Interviewer: What surface does this antibody Fv cover on its target, large ribosomal subunit protein uL23 from Endomicrobium trichonymphae?

Designer: It spans the N-terminal segment, the end of a helix and the C-terminal tail. All structures and binding effects here come from computational prediction, not measurement.

Interviewer: The target sequence is: MDIRNIIKRPIVTEKAVLMKEKSNKYTFVVDKSANKFQIKYAVETLFNVKVKSVHTSNCVGKSLKVGRYAAGYRSDWKKAIVKLGKGQEIQLADKV

The starting Fv is: VH: QVQLQESGPGLVKPSETLSLTCAVSGHTDYSYVLFGWIRQPPGRGLEWIGSITGDGIIATNPSLKSRATISVDTSKNQFSLKLNSVTAADTAVYYCARGDAYNLYFDYWGQGTLVTVSS VL: DIQLTQSPSFLSASVGDRVTIICRASQGIYNYLAWYQQKPGKAPKLLIYAASKLQSGVPSRFSGSGSGTEFTLTISSLQPEDFATYYCQQGLTYQLTFGQGTKVEIK

Backbone model:
């Protein structure tokens, strides 16, 4: 799996922004099959940074409902919280 | 059809800020899109300045040492470059470009605008 | 960062010649390479993306190949309108880089 397919997009929720500011931790949606080692390598290479640690979480998808019937289902997904080394930064836009 | 047009002052004094705007027409979806600024000093090659993706990832050329700031105003369909503390070495044709954020290439380019840094 | 080195930096060729330009990357970039053509006084024009995919409207005499660290742009039969400078560009990482360019002159 090439590294462009491992890191899908940044997560910029209020909690994620606080972790970035407080602890230099960045949150990404990642490929479900990626392990911590692959995620570390992908982030380091894609953003030219040093990664200190990676934590992953498997997140359950949610069903969508219309009245009493389910109208669809959002698939399960994986997130990674990546702590960068001292002096390392990834630039993210506040609003796009 | 997507069209890009650079605008801004053609002459900037040393130590001042170079400020350029790219107007984007025919574009309404910012998903999976890459916007970039590229410059070319007279008689020289292309130099990437910086880019922003629709997902909000910003990158800038390390050689510009954080002098460059790139921003997007989606309400005006514009994206901008500010380059602080300019010198004669910043004289170049400046291009804005749009492309694909999945493969990170540029398929639409503005015509370019010459910016001269001179007293 | 990922450096791209083009060879040759300059070439002179006759109409009808097969021309090959090489781009070498300082590390593996899979197929995340684009080729651009730039004529004097004009903006660059995309020719090839994803190492080998021809952009719409580009003549079929242009082709790209390669993966990893070595890539080629080939013009199968050089035409007078192909006088231009050619650039490769990597898109693996968000810190984009261009090659130094290859100037092609018609002899």
């Amino acid at each position: 799996m090439d590294i462009r397919n491992i890191i899908k997009r940044p997560i910029v929720t209020e909690k994620a922004v606080l972790m970035k500011e407080k602890s230099n931790k960045y949150t990404f949606v990642v490929d479900k099959s990626a392990n911590k080692f692959q995620i570390k390598y992908a982030v380091e290479t894609l953003f030219n940074v040093k990664v200190k640690s990676v934590h992953t979480s498997n997140c359950v998808g949610k069903s969508l409902k219309v009245g009493r019937y389910a109208a669809g289902y959002r698939s399960d997904w994986k997130k990674a919280i990546v702590k960068l080394g001292k002096g390392q930064e990834i630039q993210l836009a506040d609003k796009v | 059809q997507v069209q890009l047009q650079e605008s801004g002052p053609g002459l900037v004094k040393p130590s001042e800020t170079l400020s350029l705007t790219c107007a984007v027409s025919g574009h309404t979806d910012y998903s999976y899109v890459l916007f970039g600024w590229i410059r070319q000093p007279p008689g020289r090659g292309l130099e990437w300045i910086g880019s922003i993706t629709g997902d909000g990832i910003i990158a800038t050329n390390p050689s510009l040492k954080s002098r460059a700031t790139i921003s997007v105003d989606t309400s005006k369909n514009q994206f901008s470059l500010k380059l602080n503390s300019v010198t004669a070495a910043d004289t170049a044709v400046y291009y804005c470009a749009r492309g694909d954020a999945y493969n990170l290439y540029f398929d639409y380019w503005g015509q370019g605008t010459l910016v001269t840094v001179s007293s | 960062d990922i450096q791209l080195t083009q060879s040759p930096s300059f070439l002179s060729a006759s109409v009808g010649d097969r021309v090959t330009i090489i781009c070498r990357a300082s590390q593996g970039i899979y197929n995340y390479l684009a080729w651009y053509q730039q004529k004097p006084g004009k903006a660059p024009k995309l020719l090839i993306y994803a190492a080998s995919k021809l952009q719409s409207g580009v003549p079929s005499r242009f082709s790209g190949s390669g993966s990893g660290t070595e890539f080629t742009l080939t013009i199968s039969s050089l035409q007078p309108e192909d006088f231009a400078t050619y650039y490769c560009q990597q898109g693996l990482t968000y810190q984009l880089t261009f090659g130094q360019g290859t100037k092609v002159e018609i002899k």

Numbering runs sequentially along each chain, and residues without VH or VL belong to the target. The first candidate pairs VH G54P with VL Y94L. VH Gly54 grazes Val96. VL Tyr94, in CDR-L3, hydrogen-bonds to Arg4, pairs backbones with Leu46 and rests against Leu46 and Phe47. Would these substitutions hurt the binder's grip?

Designer: Yes, predicted binding is far weaker, with no reliable placement on the target. Proline may strain CDR-H2, and leucine lacks the aromatic ring, but either could be responsible.

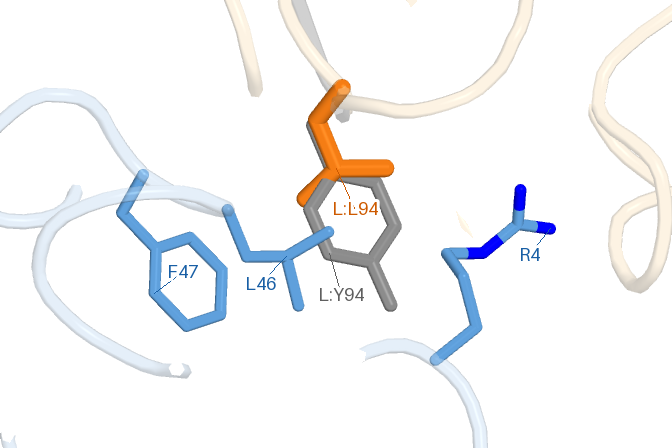
VL Y94L beside Arg4, Leu46 and Phe47, with the old side chain gray, the new one orange and target residues blue. The close-ups each come from a single predicted structure, whose polar contacts are dashed; a bond that most other predictions lack is treated as absent in the text.

Interviewer: VL Tyr30 lies against Asp2, and VL Thr93 against Thr45 and Leu46. What happens to affinity with VL Y30F and T93A?

Designer: Predicted affinity falls sharply, and the docking is uncertain. Each substitution removes a hydroxyl, so lost polar character may matter, though I can't say at which site.

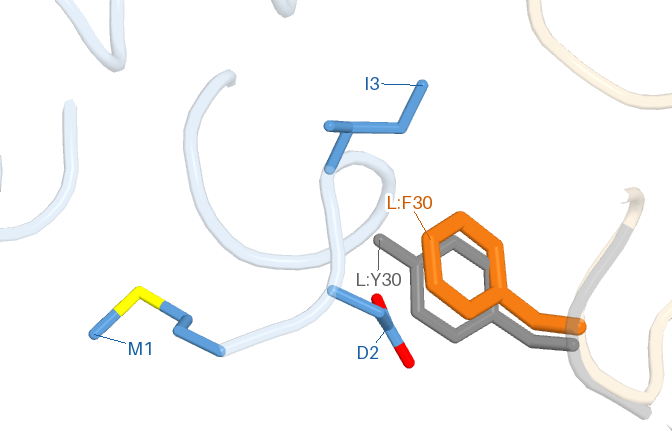
VL Y30F, overlaid on the baseline pose, near Met1, Asp2 and Ile3.

Interviewer: Take VL T93S alone, changing that threonine beside Thr45 and Leu46. Stronger or weaker than the baseline?

Designer: Stronger, by prediction, and it becomes the baseline. Serine hydrogen-bonds to the Leu46 backbone. VL Gln95 gains a hydrogen bond and close contact with Asn48, and VL Tyr30 bonds to the Met1 backbone. Shedding the methyl probably lets the hydroxyl approach the helix end, where backbone carbonyls are often free.

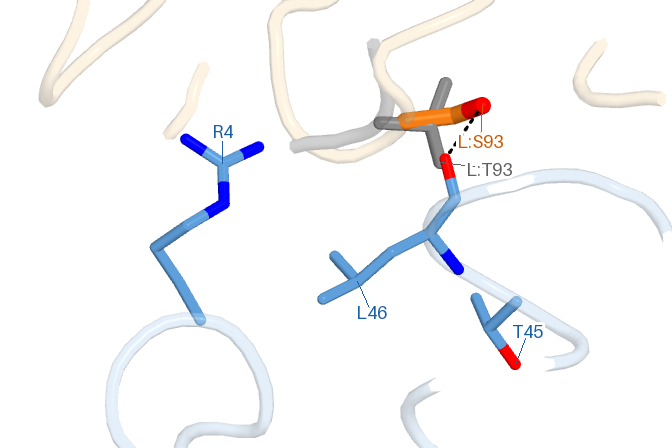
VL T93S with Arg4, Thr45 and Leu46.

Interviewer: VH Leu104 leans on Arg4. VL Leu92 touches Ile3 and Leu46, and its backbone bonds to Arg4. What do you predict for VH L104G with VL L92I?

Designer: Probably much weaker engagement, as no dependable pose emerges. Glycine removes a side chain beside Arg4, while isoleucine branches closer to the backbone. Either might disturb the fit.

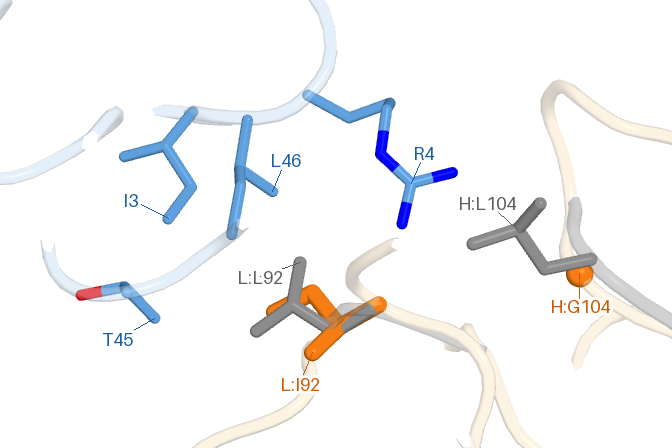
VL L92I and VH L104G, overlaid on the baseline pose, with Ile3, Arg4, Thr45 and Leu46.

Interviewer: VH Asp55 skims Lys8, Arg9 and Pro10, while VH Tyr102 hydrogen-bonds to Asn5 and, through its backbone, Arg4. Does VH D55F with Y102K retain, exceed or fall short of baseline binding?

Designer: It is predicted to exceed it, and both substitutions carry forward. Yet the phenylalanine only brushes Pro10, and the lysine Arg4. The tyrosine's bonds disappear, as do those from VL Tyr30 to Met1 and VL Leu92 to Arg4. The contacts don't explain the gain, and neither substitution can take sole credit.

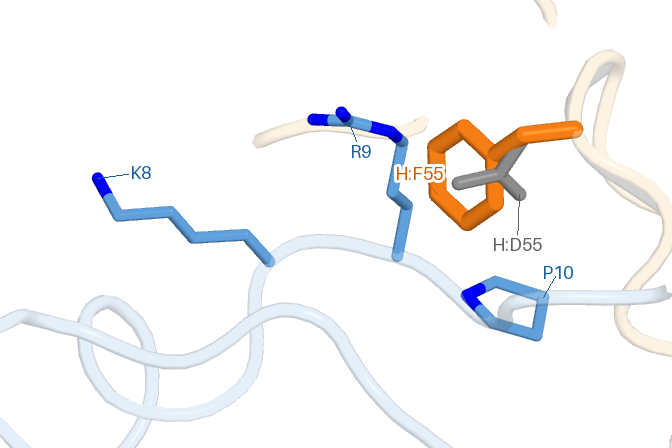
VH D55F near Lys8, Arg9 and Pro10.

Interviewer: VH Val33, in CDR-H1, has no lasting target contact. Is VH V33A a tighter or looser binder?

Designer: Neither; computed affinity roughly matches the baseline, which stays. Alanine makes no stable contact either, so trimming here seems harmless.

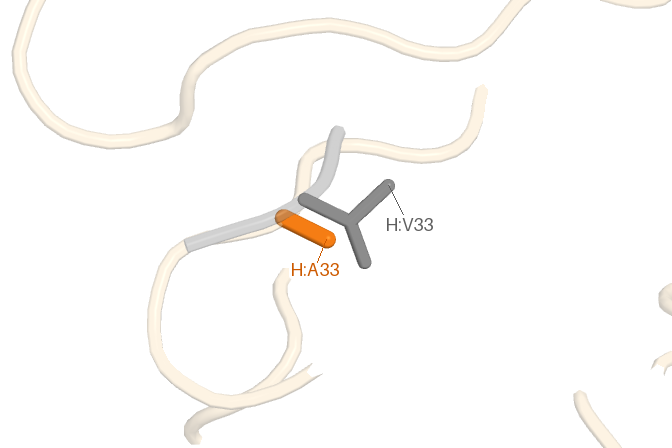
VH V33A, with no target residue close enough to draw.

Interviewer: Would VL Y94Q hurt the grip, replacing the tyrosine that meets Arg4, Leu46 and Phe47?

Designer: Yes, it should weaken binding. Glutamine keeps the backbone pairing and touches Phe47, but loses the Arg4 bond and the packing against Leu46. VL Leu92 regains its Arg4 bond. A flexible polar chain probably covers this hydrophobic patch less well than a ring.

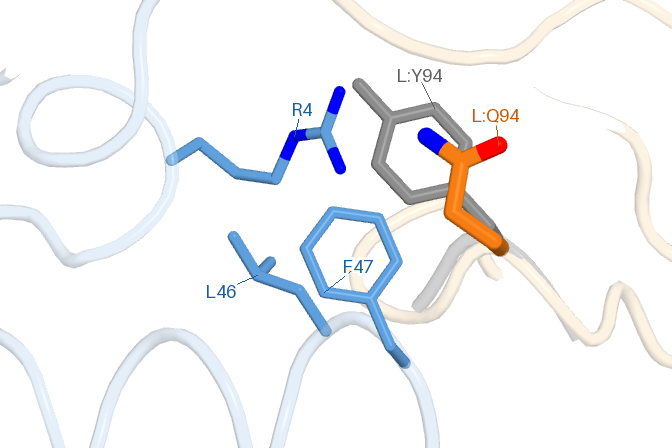
VL Y94Q with Arg4, Leu46 and Phe47.

Interviewer: VH Ala101 bonds to Arg4 through its backbone. What happens to affinity with VH A101S?

Designer: Predicted affinity holds steady, so alanine stays. Serine hardly reaches Arg4, but the backbones of VL Gly91 and VL Leu92 pick up bonds to it, which may compensate.

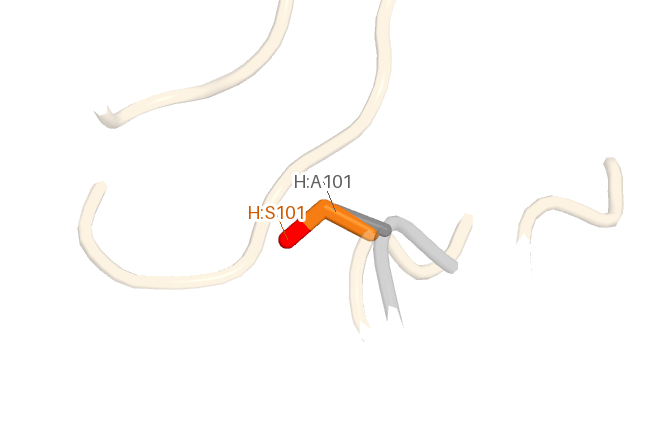
VH A101S, with no target residue in drawing range.

Interviewer: VH Ile52 grazes Ala93. VL Tyr30 now rests on Asp2 and bonds to the Ile3 backbone. Is VH I52Y with VL Y30R stronger or weaker?

Designer: Weaker, in the model. The new tyrosine still only grazes Ala93, and arginine keeps the Asp2 contact without the Ile3 bond. Arg4 trades bonds with VH Ala101 and VL Tyr94 for the VL Gly91 and VL Leu92 backbones, and VH Lys65 gains a salt bridge to Glu89. The bulkier VH residue may shift the fit, but this pair alone can't establish that.

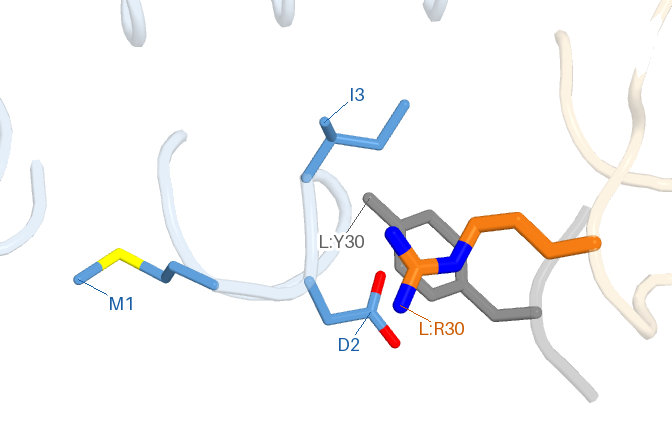
VL Y30R beside Met1, Asp2 and Ile3.

Interviewer: What do you predict for VL Y94F, at the tyrosine that bonds to Arg4 and covers Leu46 and Phe47?

Designer: Probably no change in engagement, and the baseline stands. The Arg4 bond goes, while the backbone pairing and both hydrophobic contacts remain. That suggests the ring matters more than its hydroxyl.

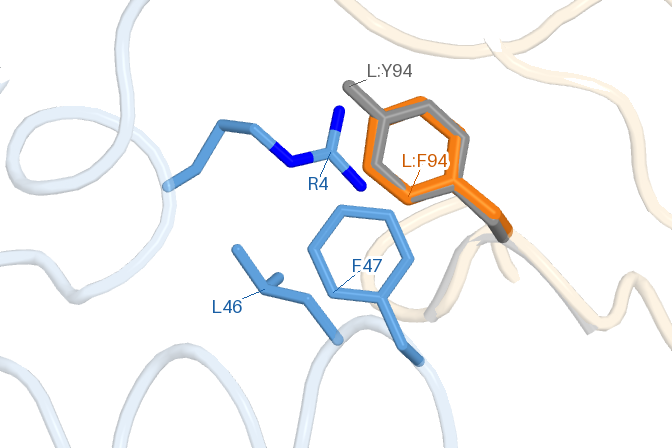
VL Y94F against Arg4, Leu46 and Phe47.

Interviewer: Does VL Y94T, at that same tyrosine, retain, exceed or fall short of baseline binding?

Designer: It is expected to fall short. Threonine still touches Leu46 and Phe47 and adds a bond to the Leu46 backbone. However, Arg4 loses its bonds here and to VH Ala101, turning to the VL Gly91 and VL Leu92 backbones, and VL Tyr30 slips off Asp2. An extra hydrogen bond apparently can't replace a broad aromatic face.

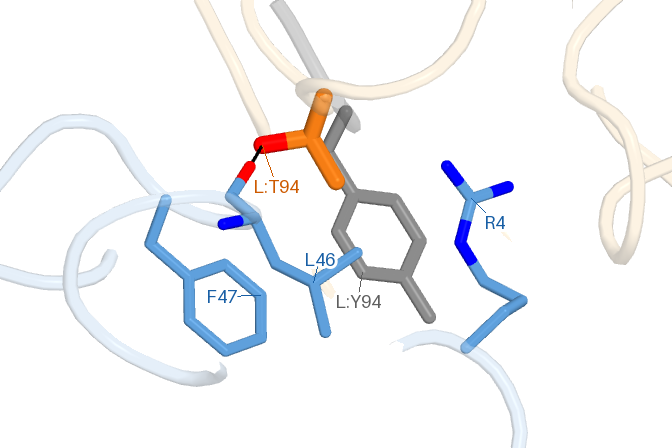
VL Y94T with Arg4, Leu46 and Phe47.

Interviewer: Now VH A101S with N103L. The alanine's backbone bonds to Arg4, and the asparagine has no consistent contact. Tighter or looser?

Designer: Neither; modelled affinity is about the same, so neither is kept. Serine again only skims Arg4, and leucine finds no steady partner, so its hydrophobic surface likely goes unused.

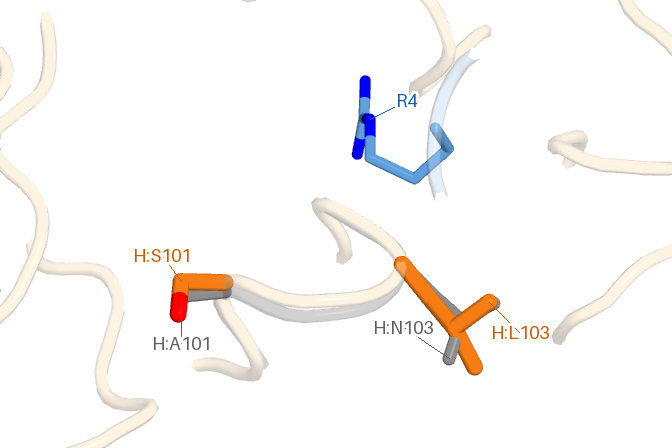
VH A101S and N103L near Arg4.

Interviewer: VH Ile58 pairs backbones with Gln91 and nestles against Gln91 and Ala93. VL Tyr32 bonds to Asp2 and lies against Asp2 and Arg4. Would VH I58T with VL Y32D hurt the grip?

Designer: Yes, predicted binding drops steeply. Threonine keeps its Gln91 contacts but swaps Ala93 for the target's Leu92. Aspartate forms a salt bridge with Arg4, yet Asp2 loses both VL tyrosines, and Arg4 loses VH Ala101. Replacing a ring with a negative charge near Asp2 is a plausible cause, though the VH substitution may contribute.

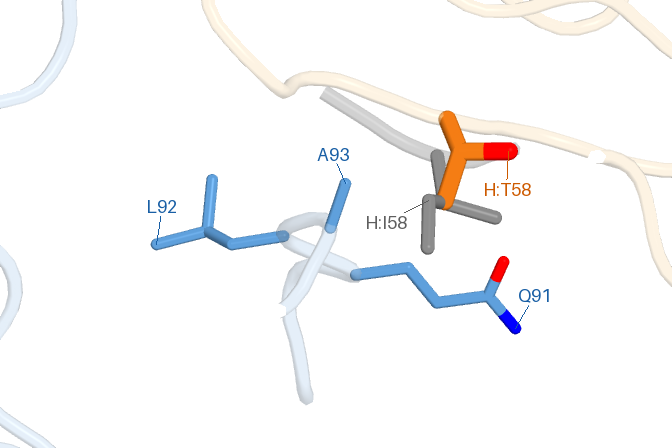
VH I58T with the target's Gln91, Leu92 and Ala93.

Interviewer: What happens to affinity with VL Y30R alone, replacing the tyrosine on Asp2 and Ile3?

Designer: Computed affinity holds steady, leaving the baseline in place. Arginine only brushes Met1, Asp2, Ile3 and Tyr41. Some nearby packing is lost, while the Glu89 salt bridge and the alternative Arg4 bonds reappear. The earlier paired loss therefore points to VH I52Y, or to the combination.

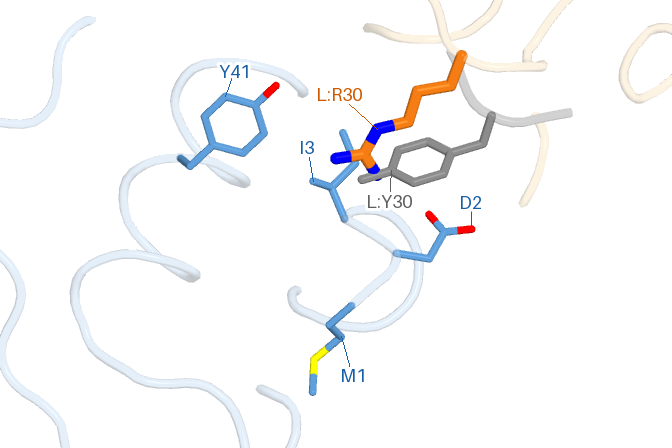
VL Y30R near Met1, Asp2, Ile3 and Tyr41.

Interviewer: VH Phe55 brushes Pro10, and VH Leu104 leans on Arg4. Is VH F55W with L104N stronger or weaker?

Designer: Neither; it is predicted to bind equivalently and isn't adopted. Tryptophan settles against Arg9 and Pro10, while asparagine makes only slight contact with Arg4, which again trades VL Tyr94 for backbone partners. Gains and losses may cancel.

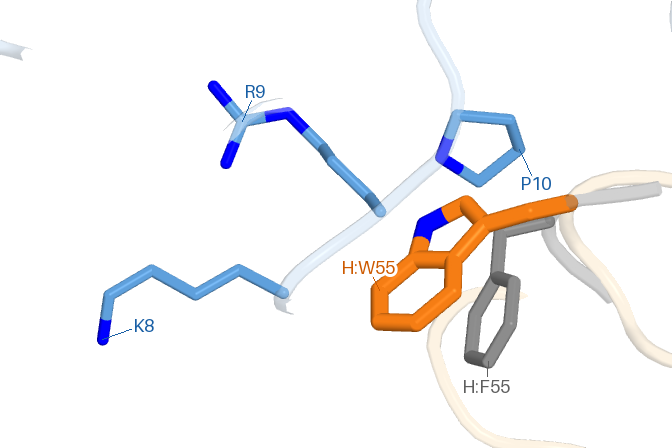
VH F55W beside Lys8, Arg9 and Pro10.

Interviewer: Which design comes out best overall?

Designer: The one carrying VL T93S, VH D55F and VH Y102K, predicted to bind far better than the start, with a confidently modelled interface.

Its sequence is: VH: QVQLQESGPGLVKPSETLSLTCAVSGHTDYSYVLFGWIRQPPGRGLEWIGSITGFGIIATNPSLKSRATISVDTSKNQFSLKLNSVTAADTAVYYCARGDAKNLYFDYWGQGTLVTVSS VL: DIQLTQSPSFLSASVGDRVTIICRASQGIYNYLAWYQQKPGKAPKLLIYAASKLQSGVPSRFSGSGSGTEFTLTISSLQPEDFATYYCQQGLSYQLTFGQGTKVEIK

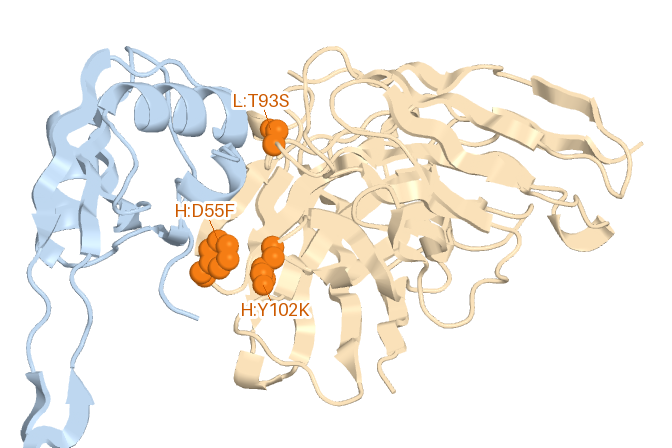
The final complex, with the target pale blue, the binder pale orange and the changed side chains as orange spheres.

Interviewer: What does this target want from a binder?

Designer: At the helix end, the predictions favor an aromatic ring at VL 94 over Leu46 and Phe47, and serine at VL 93 to reach the Leu46 backbone, with VL Gln95 meeting Asn48. Around Asp2, Ile3 and Arg4, they favor keeping VL Tyr32 and VL Leu92, although both were changed only in pairs. Along the tail, VH Gly56 and VH Ile58 supply backbone bonds to Ala93 and Gln91, while the hydrophobic VH Ile57 covers Pro10 and Phe47. VH Phe55 and VH Lys102 are favored together, and VL 30, VH 33, VH 101 and VH 103 tolerate the changes tested singly or together without predicted gain, provided VL 30 takes arginine alone.

The predictions argue against glutamine or threonine at VL 94 and, less certainly, against proline or extra bulk at VH 54 and VH 52 respectively, glycine at VH 104 and an acid at VL 32. A new hydrogen bond or salt bridge is no guarantee of better predicted binding when it costs aromatic packing.